User: The target is a bacterial carrier domain-containing protein.

Target sequence: MSLNKKAIEAAIKARIVEIAAETGDDASELGVDEIIPATGLIDSTGLLELIAWYEKTYQIPLAQEEINIDNLGSLARMAEFVLRKKGLL

Starting nanobody, numbered sequentially: EVQLLESGGGEVQPGGSLRLSCAASGFTFSNYAMSWYRQAPGKQREWVSVIMLGGMAFYAESVKGRFTISRDNAKNTLYLQMSSLRAEDTAVYYCAKGRKGRLGDGADYWGQGTLVTVKP

Predicted complex (target, then binder):
């Protein structure tokens, strides 16, 4: 699995597009710096699905205090957090 | 047509409190996540807080513990209770409607803004 920032952002966006589509929403134009809960493109169930997928996909167990908007609130932040957790930044 | 009208801004001393309101119309308010953003002079607009359909709320770390977002779906109104205000909170505050679904859910998702000035 390729671990560079743009590749991670694209993968997370693709997953969000899948989750949003389950409730009839179109996340295809989600910007990398948009705050994902503020868009309303996915609901709180979808956010939980996203976080579970993210933990498993990148093999990064998350502490409760790490699950916050500063770390995980946008595509860019989530990609940066993965890279930091893996010591690649 | 979607309309969002912010109010409650004003001048306040450091450590003071203000409550912002946003009157919403033109959409089914209870079906959308609602947010506050702010823009200080010469700066980019930044996200402050969101409240989702079920009442779950998130905050920027810079305001967490000081600001509380809430909504009253019967009155189609979004609120931001601001406490322990600091000079860096000085900004125009904007109410924003979340996107929920298809293209064409309206073009303008922002209010006019309300100015909050925290005196140095």
């Amino acid at each position: 699995m390729s671990l560079n920032k743009k590749a991670i952002e694209a993968a997370i966006k693709a997953r969000i597009v899948e989750i949003a589509a389950e409730t009839g929403d179109d996340a295809s134009e989600l910007g990398v710096d948009e705050i994902i809960p503020a868009t309303g493109l996915i609901d709180s169930t979808g956010l939980l699905e996203l976080i579970a997928w993210y933990e498993k996909t990148y093999q990064i167990p998350l502490a409760q205090e790490e699950i916050n908007i500063d770390n995980l609130g946008s595509l860019a932040r989530m990609a940066e957090f993965v890279l930091r957790k893996k010591g690649l930044l | 047509e979607v309309q969002l009208l912010e109010s409650g801004g004003g001048e306040v001393q450091p450590g003071g409190s203000l409550r912002l309101s946003c009157a919403a119309s033109g959409f089914t308010f209870s079906n959308y996540a609602m947010s506050w953003y702010r823009q200080a002079p010469g700066k980019q607009r930044e996200w402050v807080s969101v409240i989702m359909l079920g009442g779950m709320a998130f905050y920027a770390e810079s305001v967490k513990g000081r600001f509380t977002i809430s909504r009253d779906n019967a009155k189609n109104t979004l609120y931001l209770q601001m406490s322990s205000l600091r000079a860096e909170d000085t900004a125009v505050y904007y109410c924003a409607k979340g996107r929920k679904g298809r293209l064409g859910d309206g073009a303008d998702y922002w209010g006019q803004g309300t100015l909050v000035t925290v005196k140095p």

Every verdict on binding here comes from predicted structures, so structures and outcomes alike are computed, not measured.

The first step is A33R+F58L+R99Y+G101P. Binder A33 grazes target P37 and G40, while F58 rests on target P37, L47 and I69. R99 forms a salt bridge with target E34, a backbone hydrogen bond with T39 and a contact with L41. The G101 backbone bonds to target D25. Is this variant predicted to bind more weakly than the start, or more strongly?

Model: More weakly, most likely. No reliable bound structure emerges. Losing the salt bridge or the aromatic ring could matter, but the four substitutions cannot be separated. The start remains the reference, the design each step builds on.

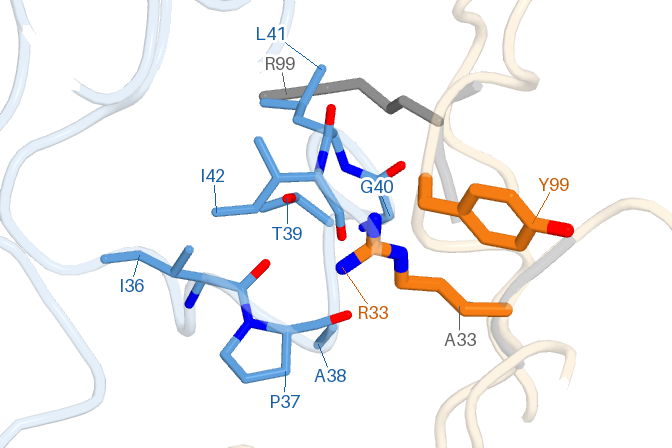
R99Y and A33R laid onto the reference pose near target I36 to I42, with old side chains gray, new ones orange and target residues blue. Each close-up shows one of several predicted models, with close polar atoms joined by dashes; the text counts only contacts that most of the models share.

User: G98, in the binder's CDR3 loop, lightly touches target A38 and T39. How would G98F change the interaction?

Model: It is predicted to weaken it, and the binder cannot be placed with confidence. There is probably too little room for a ring so close to the target.

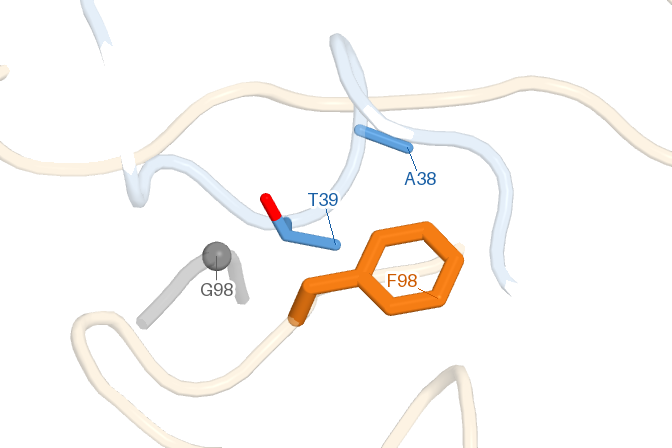
G98F beside target A38 and T39.

User: Binder R102, also in CDR3, has no stable target contact. In which direction does R102E push binding?

Model: Nowhere; predicted binding stays about level. E102 finds no partner either, although binder K100 gains a backbone hydrogen bond with target T39. Charge here seems to matter little, and the reference keeps R102.

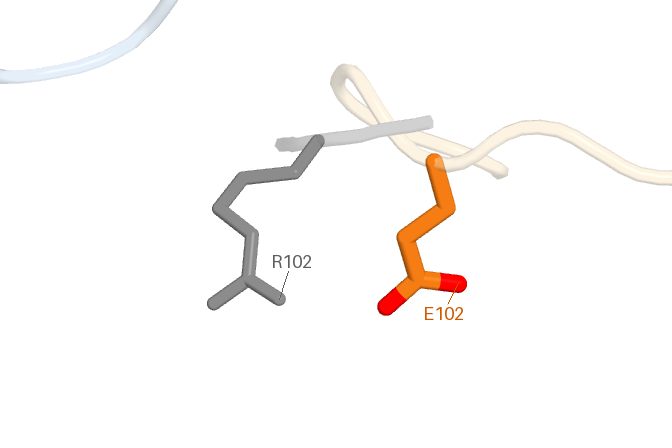
R102E, with the earlier binder laid onto the new pose and no target residue near enough to draw.

User: Binder Y32, in CDR1, also lacks a lasting contact. Does Y32D leave affinity intact?

Model: No, predicted affinity actually rises sharply, and this becomes the reference. D32 only brushes target T39 and G40, but binder K100 gains a salt bridge with target D25. The benefit may be indirect, with a small acidic side chain letting the neighboring CDR3 settle against the target's acidic loop.

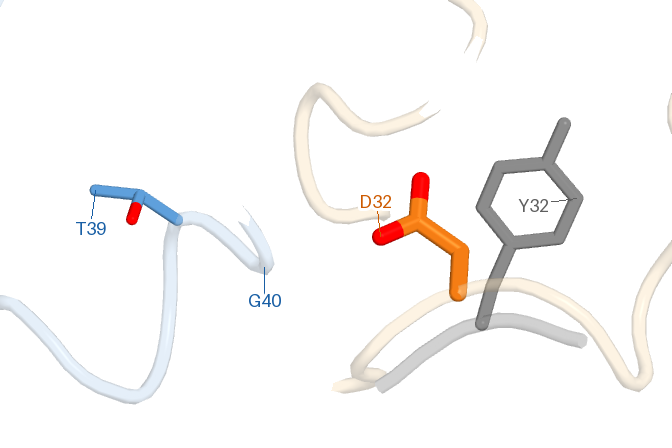
Y32D beside target T39 and G40.

User: Binder S35, in CDR1, just reaches target A38. Does S35T hurt binding?

Model: No, it is predicted to help, and T35 joins D32 in the reference. Binder T35 and A33 now both pack against target A38. Binder L53 gains contact with target D43 and a backbone hydrogen bond with S44, while binder E61 stops packing against target D70. Threonine's extra methyl group plausibly fills a small gap and improves the fit nearby.

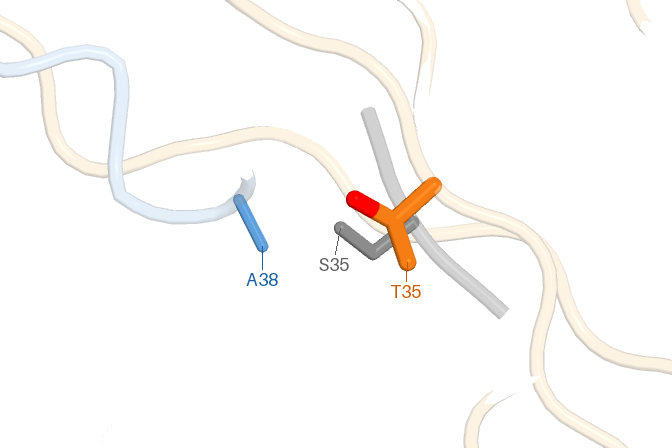
S35T next to target A38.

User: Binder G101, in CDR3, now only skims target D25. Does G101F tend to improve or spoil binding?

Model: On this reference it spoils predicted binding badly, leaving no dependable pose. So light a contact does not explain the loss. The loop, in its present sequence, may need glycine's flexibility.

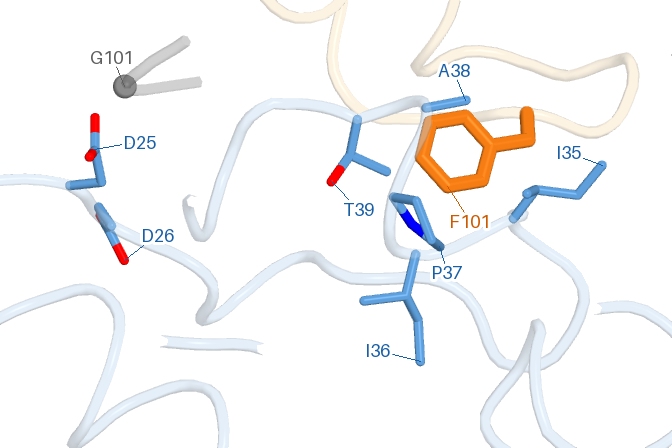
G101F laid onto the reference pose near target D25, D26 and I35 to T39.

User: Binder M56, in CDR2, lies against target S44, L47 and L48, and its backbone hydrogen-bonds to S44. Would the M56L variant bind more weakly than the reference, or more strongly?

Model: Much more weakly, by the prediction. L56 only grazes target S44 and L47, and the backbone at binder positions 53 and 56 loses its hydrogen bonds to S44. With these neighbors, branched leucine appears to seat CDR2 less well than flexible methionine.

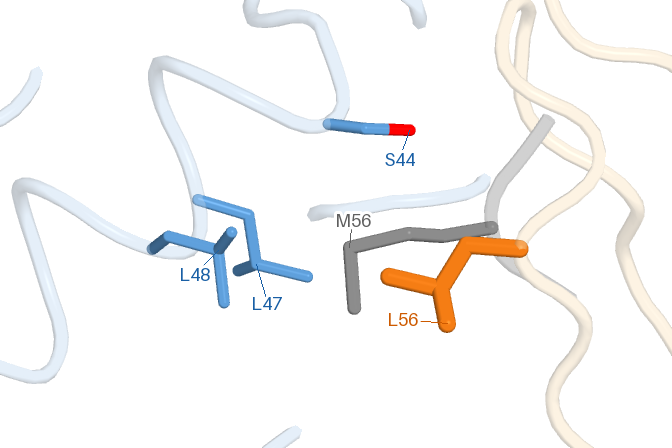
M56L beside target S44, L47 and L48.

User: Next is G54E+M56F+F58Q+L103P. In the binder's CDR2, G54 brushes target S44, M56 covers target S44, L47 and L48, and F58 covers target P37, L47 and I69. L103, in CDR3, leans on target A27, E29 and L41. How would this set change the interaction?

Model: It is expected to weaken it. E54 hydrogen-bonds to target S44 but brings its negative charge close to D43. F56 keeps only a faint touch on S44, Q58 retains only I69, and P103 has no steady contact. Binder L53 loses its hold on target D43 and S44, though binder E61 and R99 regain packing on target D70 and L41, respectively. Repulsion and lost nonpolar contact may both contribute.

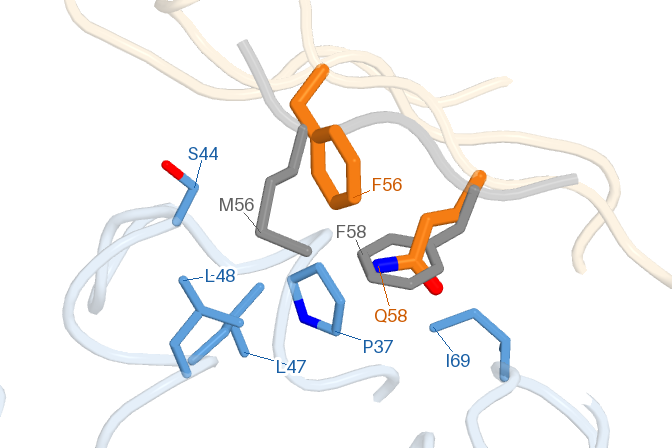
F58Q and M56F among target P37, S44, L47, L48 and I69.

User: The reference still has F58 against target P37, L47 and I69. In which direction does F58I alone push binding?

Model: Steeply downward, in the prediction, with no trustworthy complex. Isoleucine is hydrophobic too, but it probably cannot span this patch as the flat ring does.

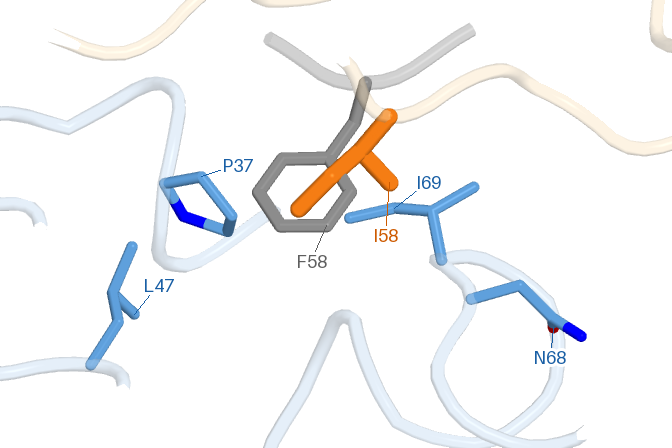
F58I near target P37, L47, N68 and I69.

User: Binder M52, in CDR2, nestles among target P37, I42, D43, S44 and L47. Does M52L leave affinity intact?

Model: No, predicted affinity drops a long way, and the binder's placement becomes uncertain. The two side chains are similar in size, which suggests that this site needs methionine's slender, unbranched shape.

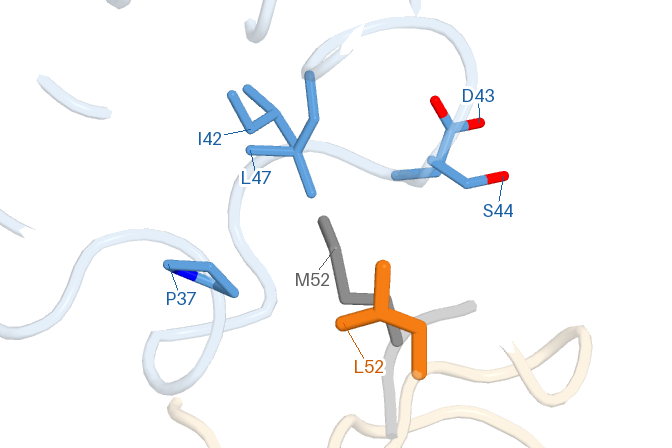
M52L among target P37, I42, D43, S44 and L47.

User: Consider M52F+M56T+G98T+R102Q. Binder M52 occupies that same site, M56 lies on target S44, L47 and L48, G98 grazes target A38 and T39, and R102 has no steady partner. Does the combination hurt binding?

Model: Yes, it hurts predicted binding severely, and no clear binding mode appears. Crowding at binder position 52 or 98 is plausible, but no single substitution can be blamed.

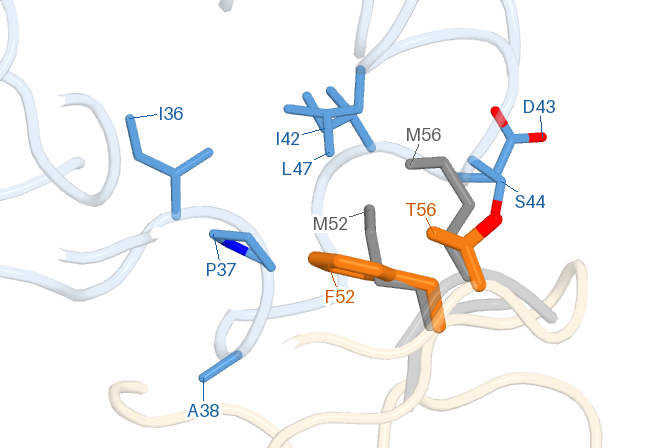
M52F and M56T laid onto the reference pose near target P37, D43, S44 and L47.

User: Binder A33, in CDR1, sits against target A38. Does A33L tend to improve or spoil binding?

Model: It is predicted to spoil it greatly, with no reliable pose. Space here probably suits only a small side chain, which also fits the decline of the variant containing A33R.

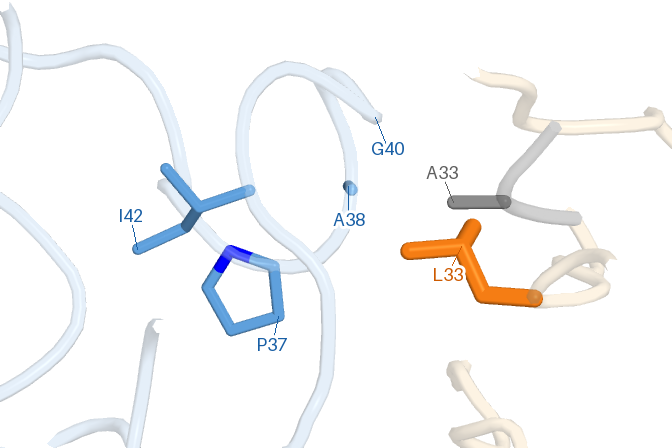
A33L beside target P37, A38, G40 and I42.

User: Next is M56L+A57I+G101F+D105G. Binder M56 contacts target S44, L47 and L48, and G101 skims target D25. A57 in CDR2 and D105 in CDR3 have no stable contacts. Would this variant bind more weakly than the reference, or more strongly?

Model: More strongly, the prediction says, and all four substitutions enter the reference. L56 now keeps methionine's packing and the backbone hydrogen bond to target S44. I57, F101 and G105 make no steady contact, and binder A33 loses its packing on target A38.

M56L and G101F are each very damaging alone, and the contacts do not explain the reversal. I57 or G105 may reshape the loops to accommodate them, but neither is tested separately.

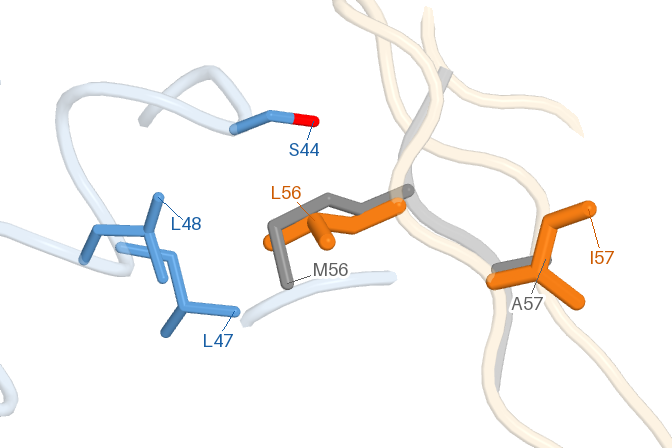
M56L and A57I near target S44, L47 and L48.

User: Now take D32Q+M52V+G55T+F58W. Binder D32 brushes target G40, and the G55 backbone bonds to target S44. M52 meets target P37, D43 and L47, while F58 meets target P37, L47 and I69. How would these substitutions change the interaction?

Model: They are predicted to weaken it greatly, leaving no convincing complex. Their effects are entangled, though disturbing both M52 and F58 is a likely cause, given the single substitutions there.

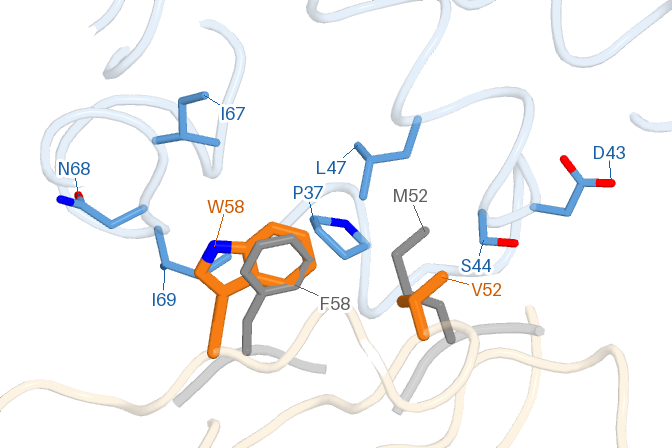
F58W and M52V near target P37, D43, L47 and I69.

User: Binder R99, in CDR3, holds its salt bridge with target E34 and its backbone hydrogen bond with T39. In which direction does R99Y push binding?

Model: Far downward, as modelled, with no settled pose. Tyrosine could offer the same backbone bond but has no positive charge for E34, so the lost salt bridge is the likeliest reason.

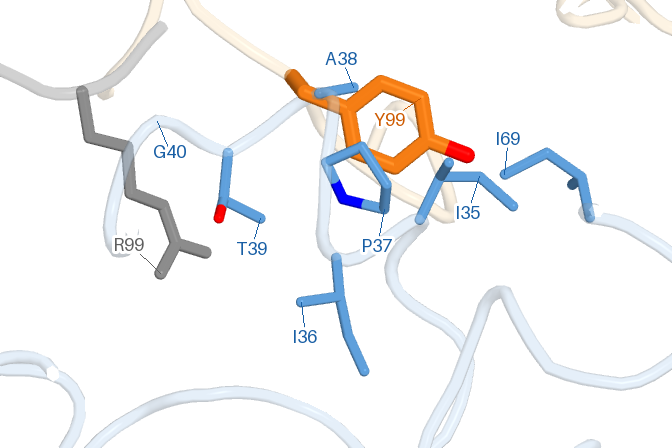
R99Y laid onto the reference pose near target I35 to G40 and I69.

User: Binder N31, in CDR1, makes no consistent target contact. Does N31L leave affinity intact?

Model: Yes, predicted affinity is essentially intact. L31 does not engage the target either, which probably explains the tolerance. The reference keeps N31.

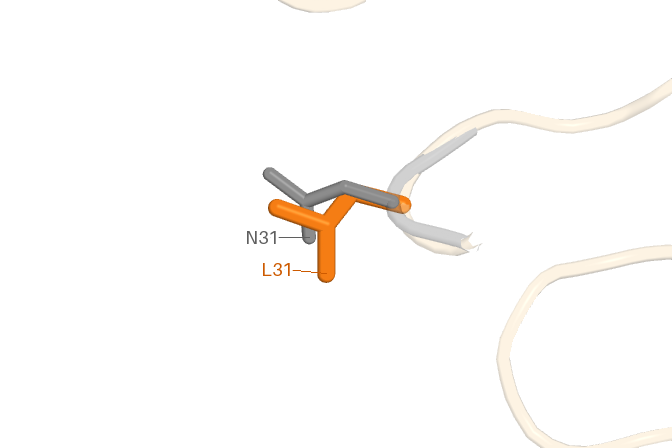
N31L, with no target residue close enough to draw.

User: Which design comes out best overall?

Model: The one carrying Y32D+S35T+M56L+A57I+G101F+D105G. It has a confidently modelled interface and is predicted to bind far better than the start.

Its sequence: EVQLLESGGGEVQPGGSLRLSCAASGFTFSNDAMTWYRQAPGKQREWVSVIMLGGLIFYAESVKGRFTISRDNAKNTLYLQMSSLRAEDTAVYYCAKGRKFRLGGGADYWGQGTLVTVKP

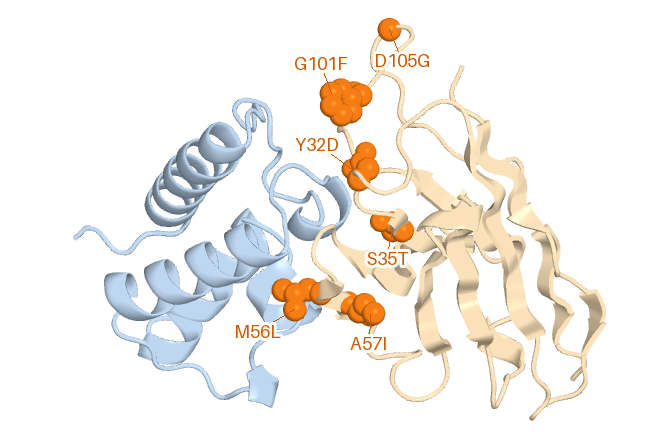
The whole final complex, with the target pale blue, the binder pale orange and side chains that differ from the start as orange spheres.

User: What does this target want from a binder?

Model: The predictions favor closely fitted nonpolar contact around target P37, L47 and I69, supplied by unbranched M52 and aromatic F58. Binder W47 adds packing on target I35 and I69, and V50 on target P37 and A38, though neither is varied. Near target A38, they favor compact binder residues: A33, T35 and G98.

They also favor backbone hydrogen bonds from binder L53, G55 and L56 to target S44, and positive charges facing the acidic loops, with R99 on target E34 and K100 on target D25. Binder D32 seems to support the latter pair indirectly.

The changes to avoid are bulk at binder positions 33 and 98, a different shape at 52 or 58, and loss of the charge at 99. Positions 31 and 102 tolerate the single substitutions tried. L56 and F101 are favored only as part of the set with I57 and G105, so those four are best carried together.